Fitting a minibinder to a helix-turn-helix regulator

How can a small helical protein hold a surface where oily side chains lie among polar and charged ones? The site on this target, a helix-turn-helix transcriptional regulator from Fastidiosibacteraceae, mixes isoleucine, leucine and phenylalanine with serine, histidine and aspartate. A binder must cover the nonpolar groups without leaving buried polar ones unpartnered.

Target sequence: MSISKNKLSAAQAISEITGHLYFGDMVKSLRMCDNISQAEMARSIGISRQYLCNIESGERKADVELALKFAEYLKHPKEFFISRLLEDQLYTAGLDYTITLKAS

Starting binder, 89 residues: PSAEEVERQMRSIKKALADFLLVLLNYDAIKDDPKKKKKQLKHLDELEDLIEEYEDEFFDGVKDPKLKKLVEDLSEVMEDEVEKLRKEQ

Backbone model:
């Protein structure tokens, strides 16, 4: 497959190879980008390290309340985190939709 | 390289690509935090470098030219995106 820069965004080109981007993988990537250990993040948010590990691996699902705590701790927009959480939930249910949330 | 080794390397490449995409999407979502954007841009650059290393060291001996071409094309896409974001800084 050949990728044309003029007709396909970098995100679209890469997503065709990676497939769906799981919420837990996003949490792990952003934590590691800030050089934060699982233990430190879990302590700061008030969950066990194992619980965070299970979220990052996808063995456990985050709810909206936890996702908001992740967004606050990692200093990312909550609308973005919730959009990714919802997309992941829909994907698990067999629905491949894109979700964009706007604050009122 | 063995078929098993090729599969392990492809899993590593896919993980690096997923990390790149996840950080890239979050980079666009960040507002008014230049320090965090700079950290993320550095991480994107490191992931692009990692893909280039896989391309140079691993795929020189790989028999599948479609796979090699795909990784080369993706490395170029990643490099162009990092350069675009760097100019926005």
């Amino acid at each position: 497959m050949s990728i044309s820069k003029n007709k396909l965004s970098a995100a679209q080109a890469i997503s065709e190879i990676t497939g769906h981007l799981y919420f837990g993988d996003m949490v792990k990537s952003l934590r590691m980008c800030d050089n934060i250990s699982q233990a430190e993040m879990a302590r700061s948010i008030g969950i066990s390290r194992q619980y965070l590990c299970n979220i990052e691996s996808g063995e456990r699902k985050a709810d909206v309340e936890l996702a908001l705590k992740f967004a606050e701790y990692l200093k990312h927009p909550k609308e973005f985190f919730i959009s990714r959480l919802l997309e992941d939930q829909l994907y698990t249910a067999g629905l491949d939709y894109t979700i964009t949330l706007k604050a009122s | 390289p063995s078929a098993e080794e090729v599969e392990r390397q492809m899993r590593s490449i896919k993980k690096a690509l997923a990390d790149f995409l996840l950080v890239l999407l979050n980079y666009d979502a960040i507002k008014d935090d230049p320090k965090k954007k700079k950290k993320q841009l550095k991480h994107l650059d490191e992931l692009e470098d990692l893909i280039e290393e896989y391309e140079d060291e691993f795929f020189d001996g790989v028999k599948d030219p479609k796979l090699k071409k795909l990784v080369e094309d993706l490395s170029e896409v990643m490099e162009d995106e990092v350069e675009k974001l760097r100019k926005e800084q």

All structures and binding effects here are computational predictions, not measurements. Each trial mutates the running best, initially the starting binder, and is compared with it.

1. Does the binder bind better with Asp19Gln and Asp73Met? Prediction: no, about the same. On binder helix 1, Asp19 hydrogen-bonds to target Ser29, while Gln19 simply rests against it. On helix 3, Asp73 grazes target Ser2 and Ile3, and Met73 finds no lasting partner. Binder Lys15 gains a salt bridge to target Asp25, possibly offsetting the lost bond. Neither mutation is kept.

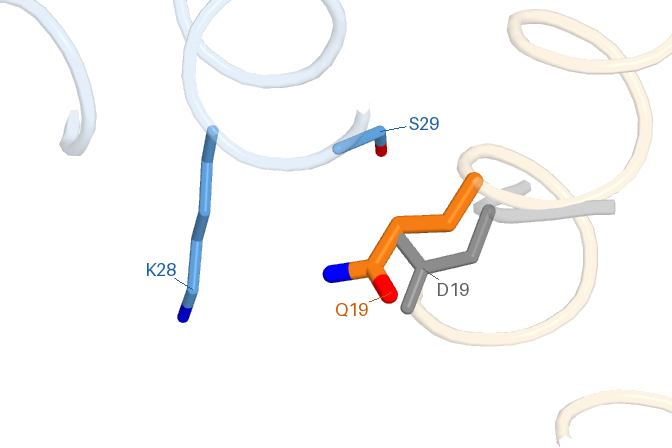
Asp19Gln near target Lys28 and Ser29, with the old side chain gray, the new one orange and target residues blue. The close-ups each come from a single predicted structure, whose polar contacts are dashed; the discussion ignores those that don't recur across predictions.

2. Suppose we introduce Glu76Arg and Glu81Gly: what happens to binding? Prediction: it decreases sharply, and the binder cannot be placed reliably. Both lie on helix 3, where Glu76 has no stable partner and Glu81 leans on target Ala10. Glycine removes that side chain and may loosen the helix, but the charge reversal could also matter. The pair is dropped.

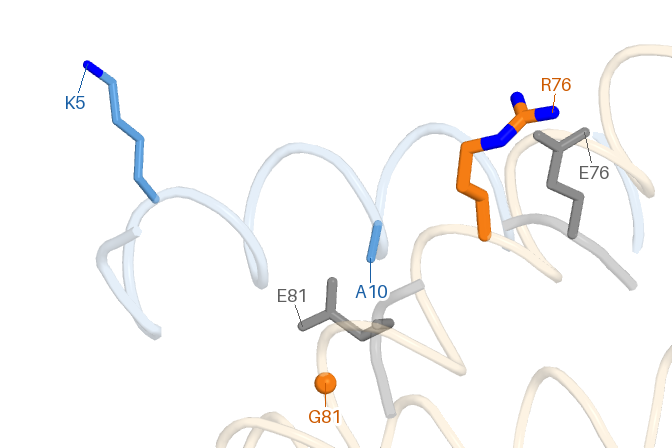
Glu81Gly and Glu76Arg, with target Lys5 and Ala10.

3. Compared with the running best, does the Asp19Leu and Asp73Tyr version have improved binding? Prediction: no, it declines steeply, leaving no dependable binding geometry. Leucine cannot hydrogen-bond to target Ser29, and tyrosine adds bulk near target Ser2 and Ile3. Trial 1 tolerates losing both aspartates, so these particular replacements seem to be the problem. Both are discarded.

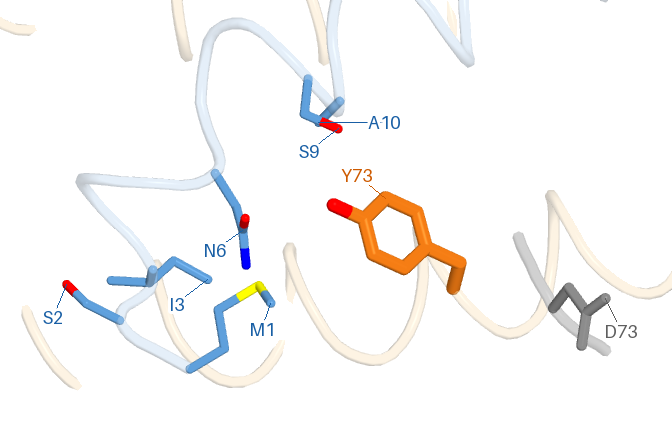
Asp73Tyr, with target Met1, Ser2, Ile3, Asn6, Ser9 and Ala10.

4. Does the binder bind better with Leu25Ile and Asp80Gln? Prediction: no, much the same. Isoleucine on helix 1 meets target Phe80 as leucine does, and binder position 80 has no persistent contact either way. Elsewhere, binder Lys39 pairs with target Asp34 and binder Leu74 reaches target Ala13, without evident benefit. The running best stands.

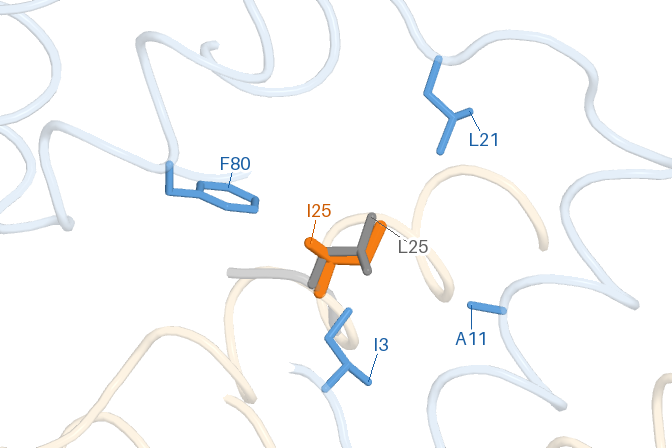
Leu25Ile, with target Ile3, Ala11, Leu21 and Phe80.

5. What happens to binding if we introduce Leu17Arg and Asn26Thr? Prediction: it decreases, and the binder's placement becomes uncertain. On helix 1, Leu17 lies against target Ile14 and Ile17, an unpromising setting for a charge. Asn26 touches target Leu30, His76 and Phe80, which the shorter threonine may not reach. Either could be responsible, and neither is retained.

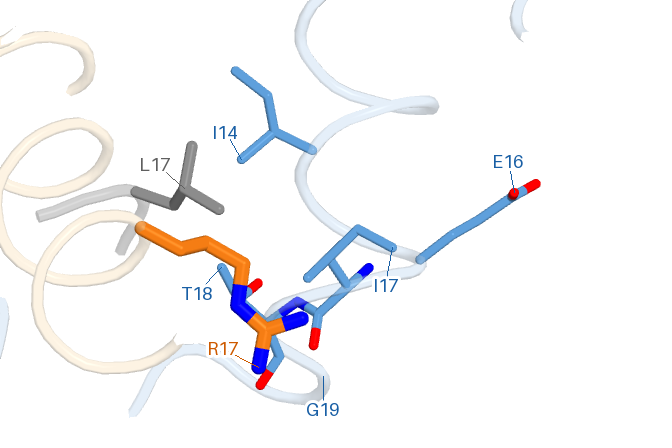
Leu17Arg laid onto the earlier design's pose, with target Ile14, Glu16, Ile17, Thr18 and Gly19.

6. Against the running best, is binding improved by Phe20Tyr and Leu21Met? Prediction: no, it declines greatly, with no trustworthy arrangement of the complex. Binder Phe20 touches target Ile14, while binder Leu21 nestles among target Ala11, Ile14, Ser15 and Leu21. The added hydroxyl or the longer, more flexible methionine might upset this fit. Both are set aside.

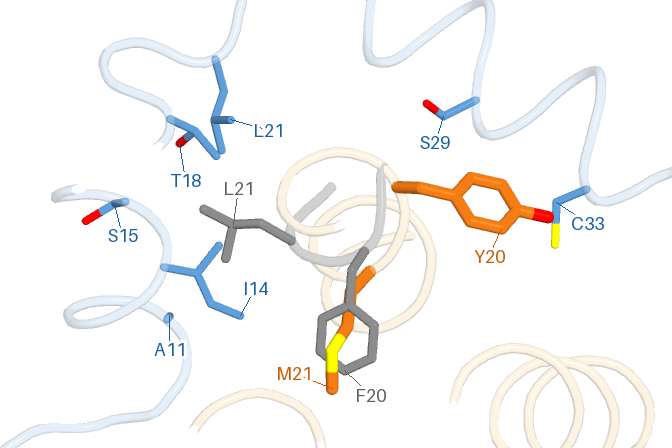
Leu21Met and Phe20Tyr laid onto the earlier design's pose, with target residues including Ala11, Ile14, Ser15 and Leu21.

7. Does the binder bind better with Leu17Phe and Glu76Asn? Prediction: no, far worse, and no reliable complex emerges. Phenylalanine keeps position 17 nonpolar but may be too broad beside target Ile14 and Ile17. Glu76 has no regular partner to lose, though asparagine could weaken its helix. Neither goes forward.

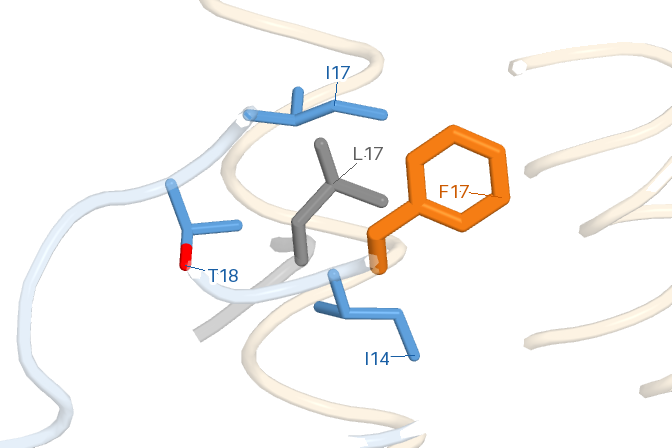
Leu17Phe, with target Ile14, Ile17 and Thr18.

8. Suppose we introduce Leu70Ile: what happens to binding? Prediction: it stays put. This helix 3 residue exchanges target Ile17 for Met1, while binder Leu74 picks up target Ala13. One nonpolar contact seems to substitute for another, and Leu70 stays.

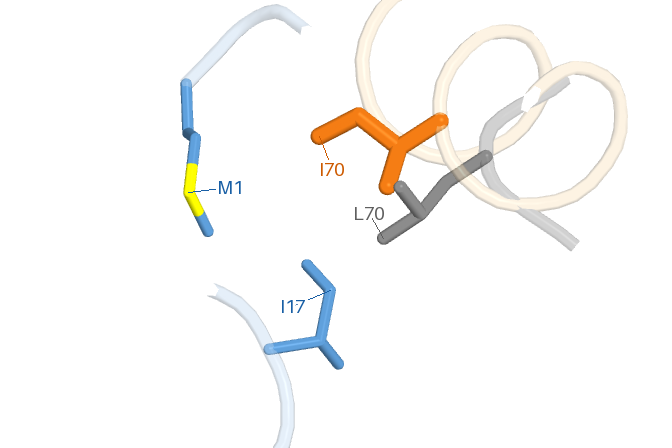
Leu70Ile, with target Met1 and Ile17.

9. Compared with the running best, does the Ala29Glu and Glu81Asp version bind more strongly? Prediction: no, binding falls sharply and the docking becomes unreliable. Ala29, on helix 1, sits against target Pro77 and Phe80, where a long, charged side chain probably fits poorly. Shortening Glu81 may also cost its contact with target Ala10. The pair is dropped.

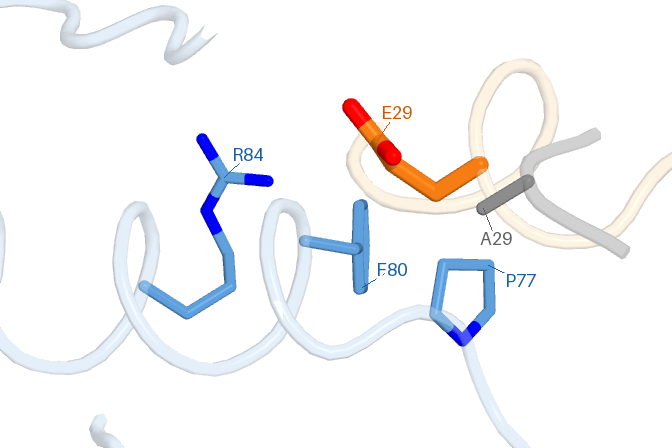
Ala29Glu laid onto the earlier design's pose, with target Pro77, Phe80 and Arg84.

10. Does the binder bind better with Asp28Tyr and Leu74Tyr? Prediction: yes, better. Position 28, on helix 1, has no sustained target contact before or after. On helix 3, Tyr74 keeps leucine's contact with target Ile17, perhaps covering it more fully. Meanwhile binder Leu22, Ile30 and Gln40 lose packing against target Asp25, His76 and Cys33, respectively, so the contacts alone do not explain the gain. Both tyrosines enter the running best.

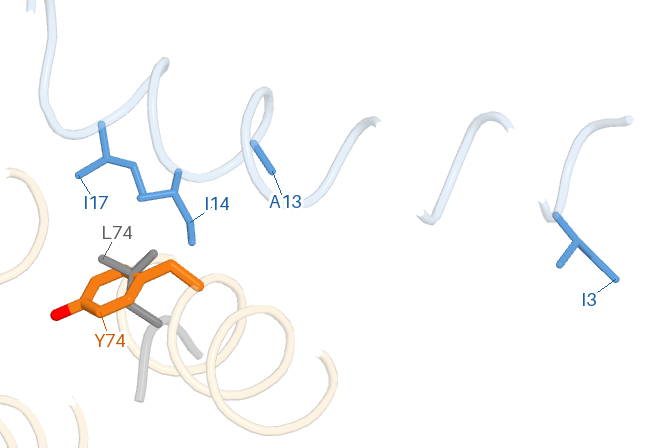
Leu74Tyr, with target Ile3, Ala13, Ile14 and Ile17.

11. What happens to binding if we introduce His43Tyr? Prediction: it increases greatly. On helix 2, His43 touches target Cys33 and hydrogen-bonds to its backbone. Tyrosine gives up that bond but spans target Cys33 and His76, suggesting that the larger ring fills this space better. Binder Met10 also reaches target Ile17, and binder Leu22 reaches target Asp25 and Ser29. Binder Leu17 loses target Ile14, and the links from binder Asn26 to target His76 are reduced. Tyr43 is carried forward.

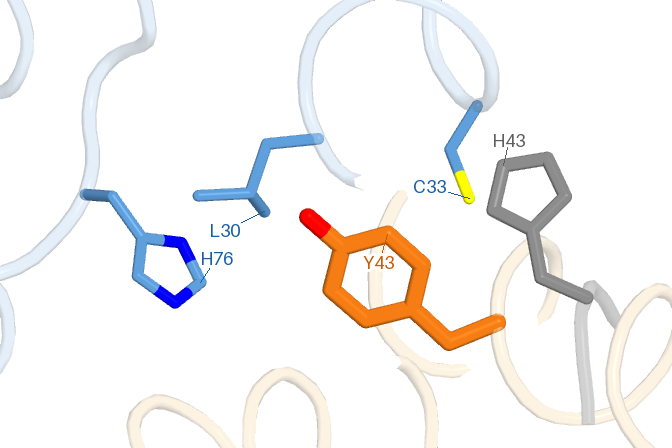
His43Tyr, with target Leu30, Cys33 and His76.

12. Against the running best, is binding improved by Asn26His and Glu46Met? Prediction: yes, it improves. Binder Asn26 touches target Leu30 and has a backbone hydrogen bond with target His76. His26 instead hydrogen-bonds to target Ser29 and lies against Ser29, Leu30 and Phe80, a mixed patch that plausibly suits a polar ring. On helix 2, Met46 settles onto target Cys33, which glutamate only brushes. Binder Lys42 gains a salt bridge to target Asp34, while binder Lys39 loses a hydrogen bond to the backbone of target Leu74. The mutations share the credit, and both are kept.

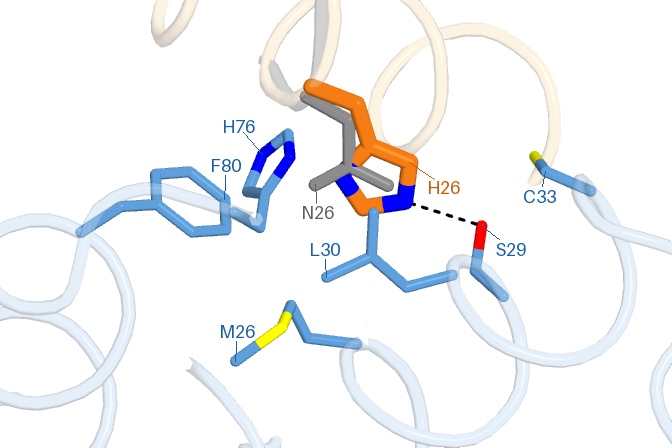
Asn26His, with target Met26, Ser29, Leu30, Cys33, His76 and Phe80.

13. Does the binder bind better with Phe20Tyr alone? Prediction: no, about the same. Either ring rests on target Ile14. This casts suspicion on Leu21Met in trial 6, although the surrounding binder has since changed. Phe20 stays.

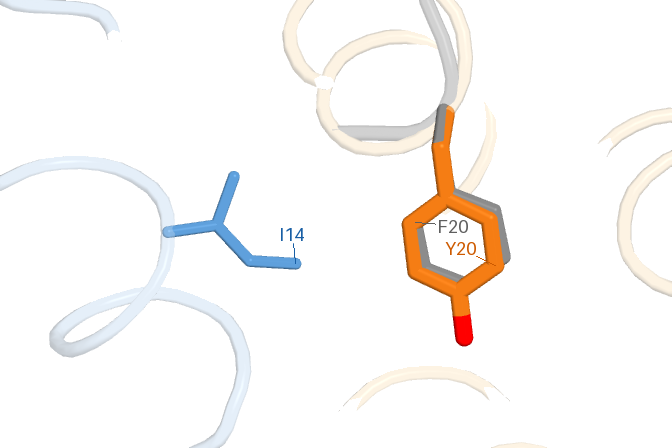
Phe20Tyr, with target Ile14.

14. Suppose we introduce Leu21Tyr and Tyr43Arg: what happens to binding? Prediction: it drops steeply, and no convincing placement remains. Tyrosine may crowd the space that binder Leu21 fills around target Ala11 and Ile14, while arginine removes the ring spanning target Cys33 and His76. Their effects cannot be separated, and both are discarded.

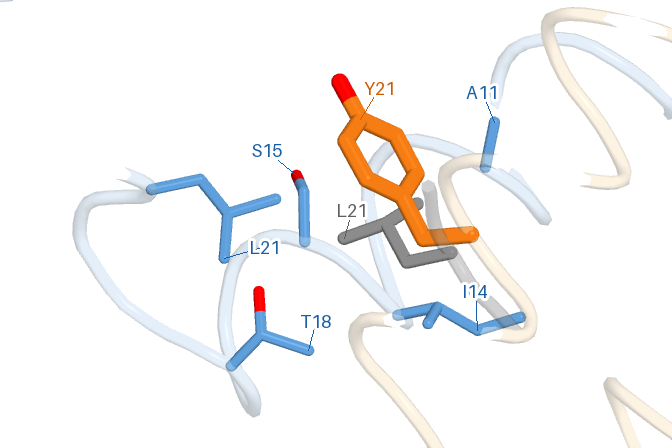
Leu21Tyr, with target Ala11, Ile14, Ser15, Thr18 and Leu21.

15. Compared with the running best, does the Leu21Tyr and Ala29Gly version have improved binding? Prediction: no, it declines greatly. Tyr21 keeps leucine's partners, though touching them need not mean fitting well. Gly29 only skims target His76, Pro77 and Phe80, against which alanine sits closely, and may destabilize helix 1. Binder His26 also loses target Phe80, and binder Val77 loses target Ile14. Either mutation could contribute, and neither is kept.

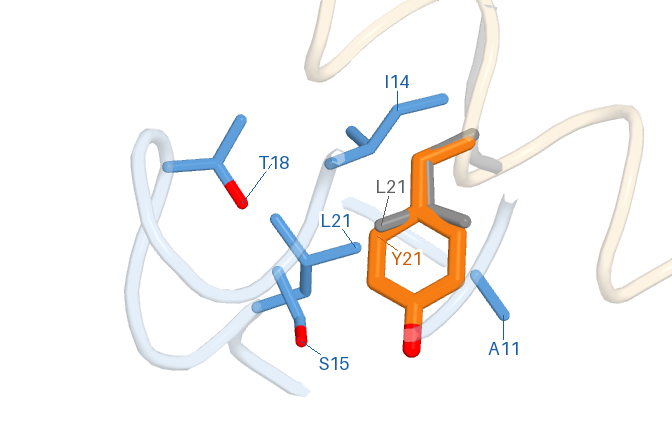
Leu21Tyr, with target Ala11, Ile14, Ser15, Thr18 and Leu21.

16. Does the binder bind better with Met78Leu and Glu81Tyr? Prediction: no, worse. On helix 3, Leu78 engages target Ile14, which methionine hardly reaches, but neighboring Val77 loses it. Tyr81 meets target Ala10 as glutamate does. These exchanges do not clearly explain the decline, and the running best stands.

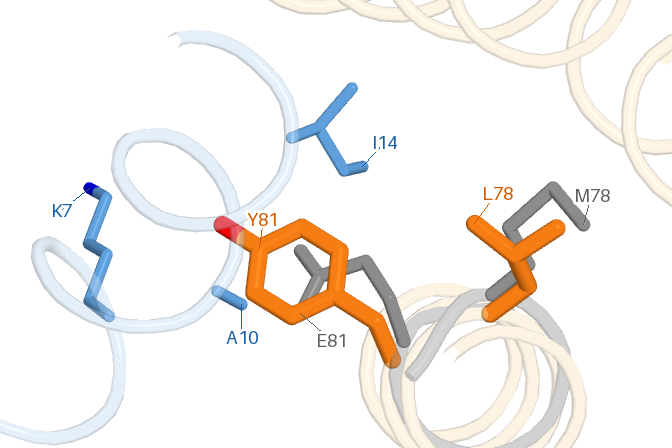
Glu81Tyr and Met78Leu, with target Lys7, Ala10 and Ile14.

The best design overall comes from trial 12 and carries Asn26His, Asp28Tyr, His43Tyr, Glu46Met and Leu74Tyr. It is predicted to bind far better than the starting binder, with a confidently modelled interface.

Final binder: PSAEEVERQMRSIKKALADFLLVLLHYYAIKDDPKKKKKQLKYLDMLEDLIEEYEDEFFDGVKDPKLKKLVEDYSEVMEDEVEKLRKEQ

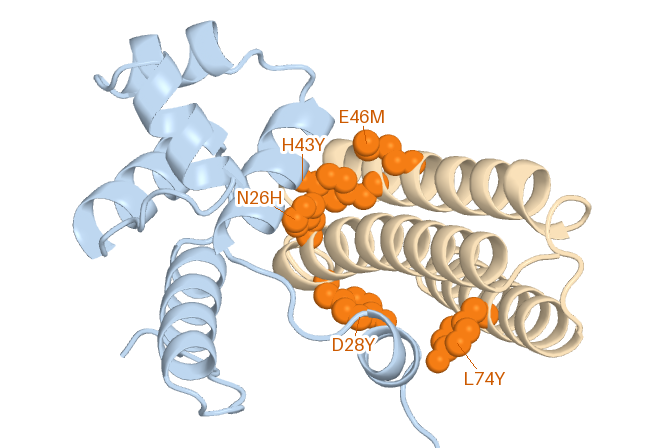
The final complex, with the target pale blue, the binder pale orange and side chains that differ from the start as orange spheres.

What does this target want? Around its Ala11, Ile14 and Ile17, the predictions favor nonpolar cover: leucine at binder position 21, phenylalanine or tyrosine at 20, and Tyr74, which in the final model also hydrogen-bonds to the backbone of target Ala13. Near target Pro77 and Phe80, they favor a small alanine at 29 and leucine or isoleucine at 25.

The clearest single preference is tyrosine at binder position 43, spanning target Cys33 and His76. Histidine at 26, bonding to target Ser29, and methionine at 46, on target Cys33, are favored together. Binder Lys39 and Lys42 supply positive charge beside target Asp34.

The predictions discourage arginine or phenylalanine at binder position 17, methionine or tyrosine at 21, glutamate or glycine at 29, arginine at 43, and glycine, aspartate or tyrosine at 81. Each of these warnings comes from paired mutations, so each remains tentative.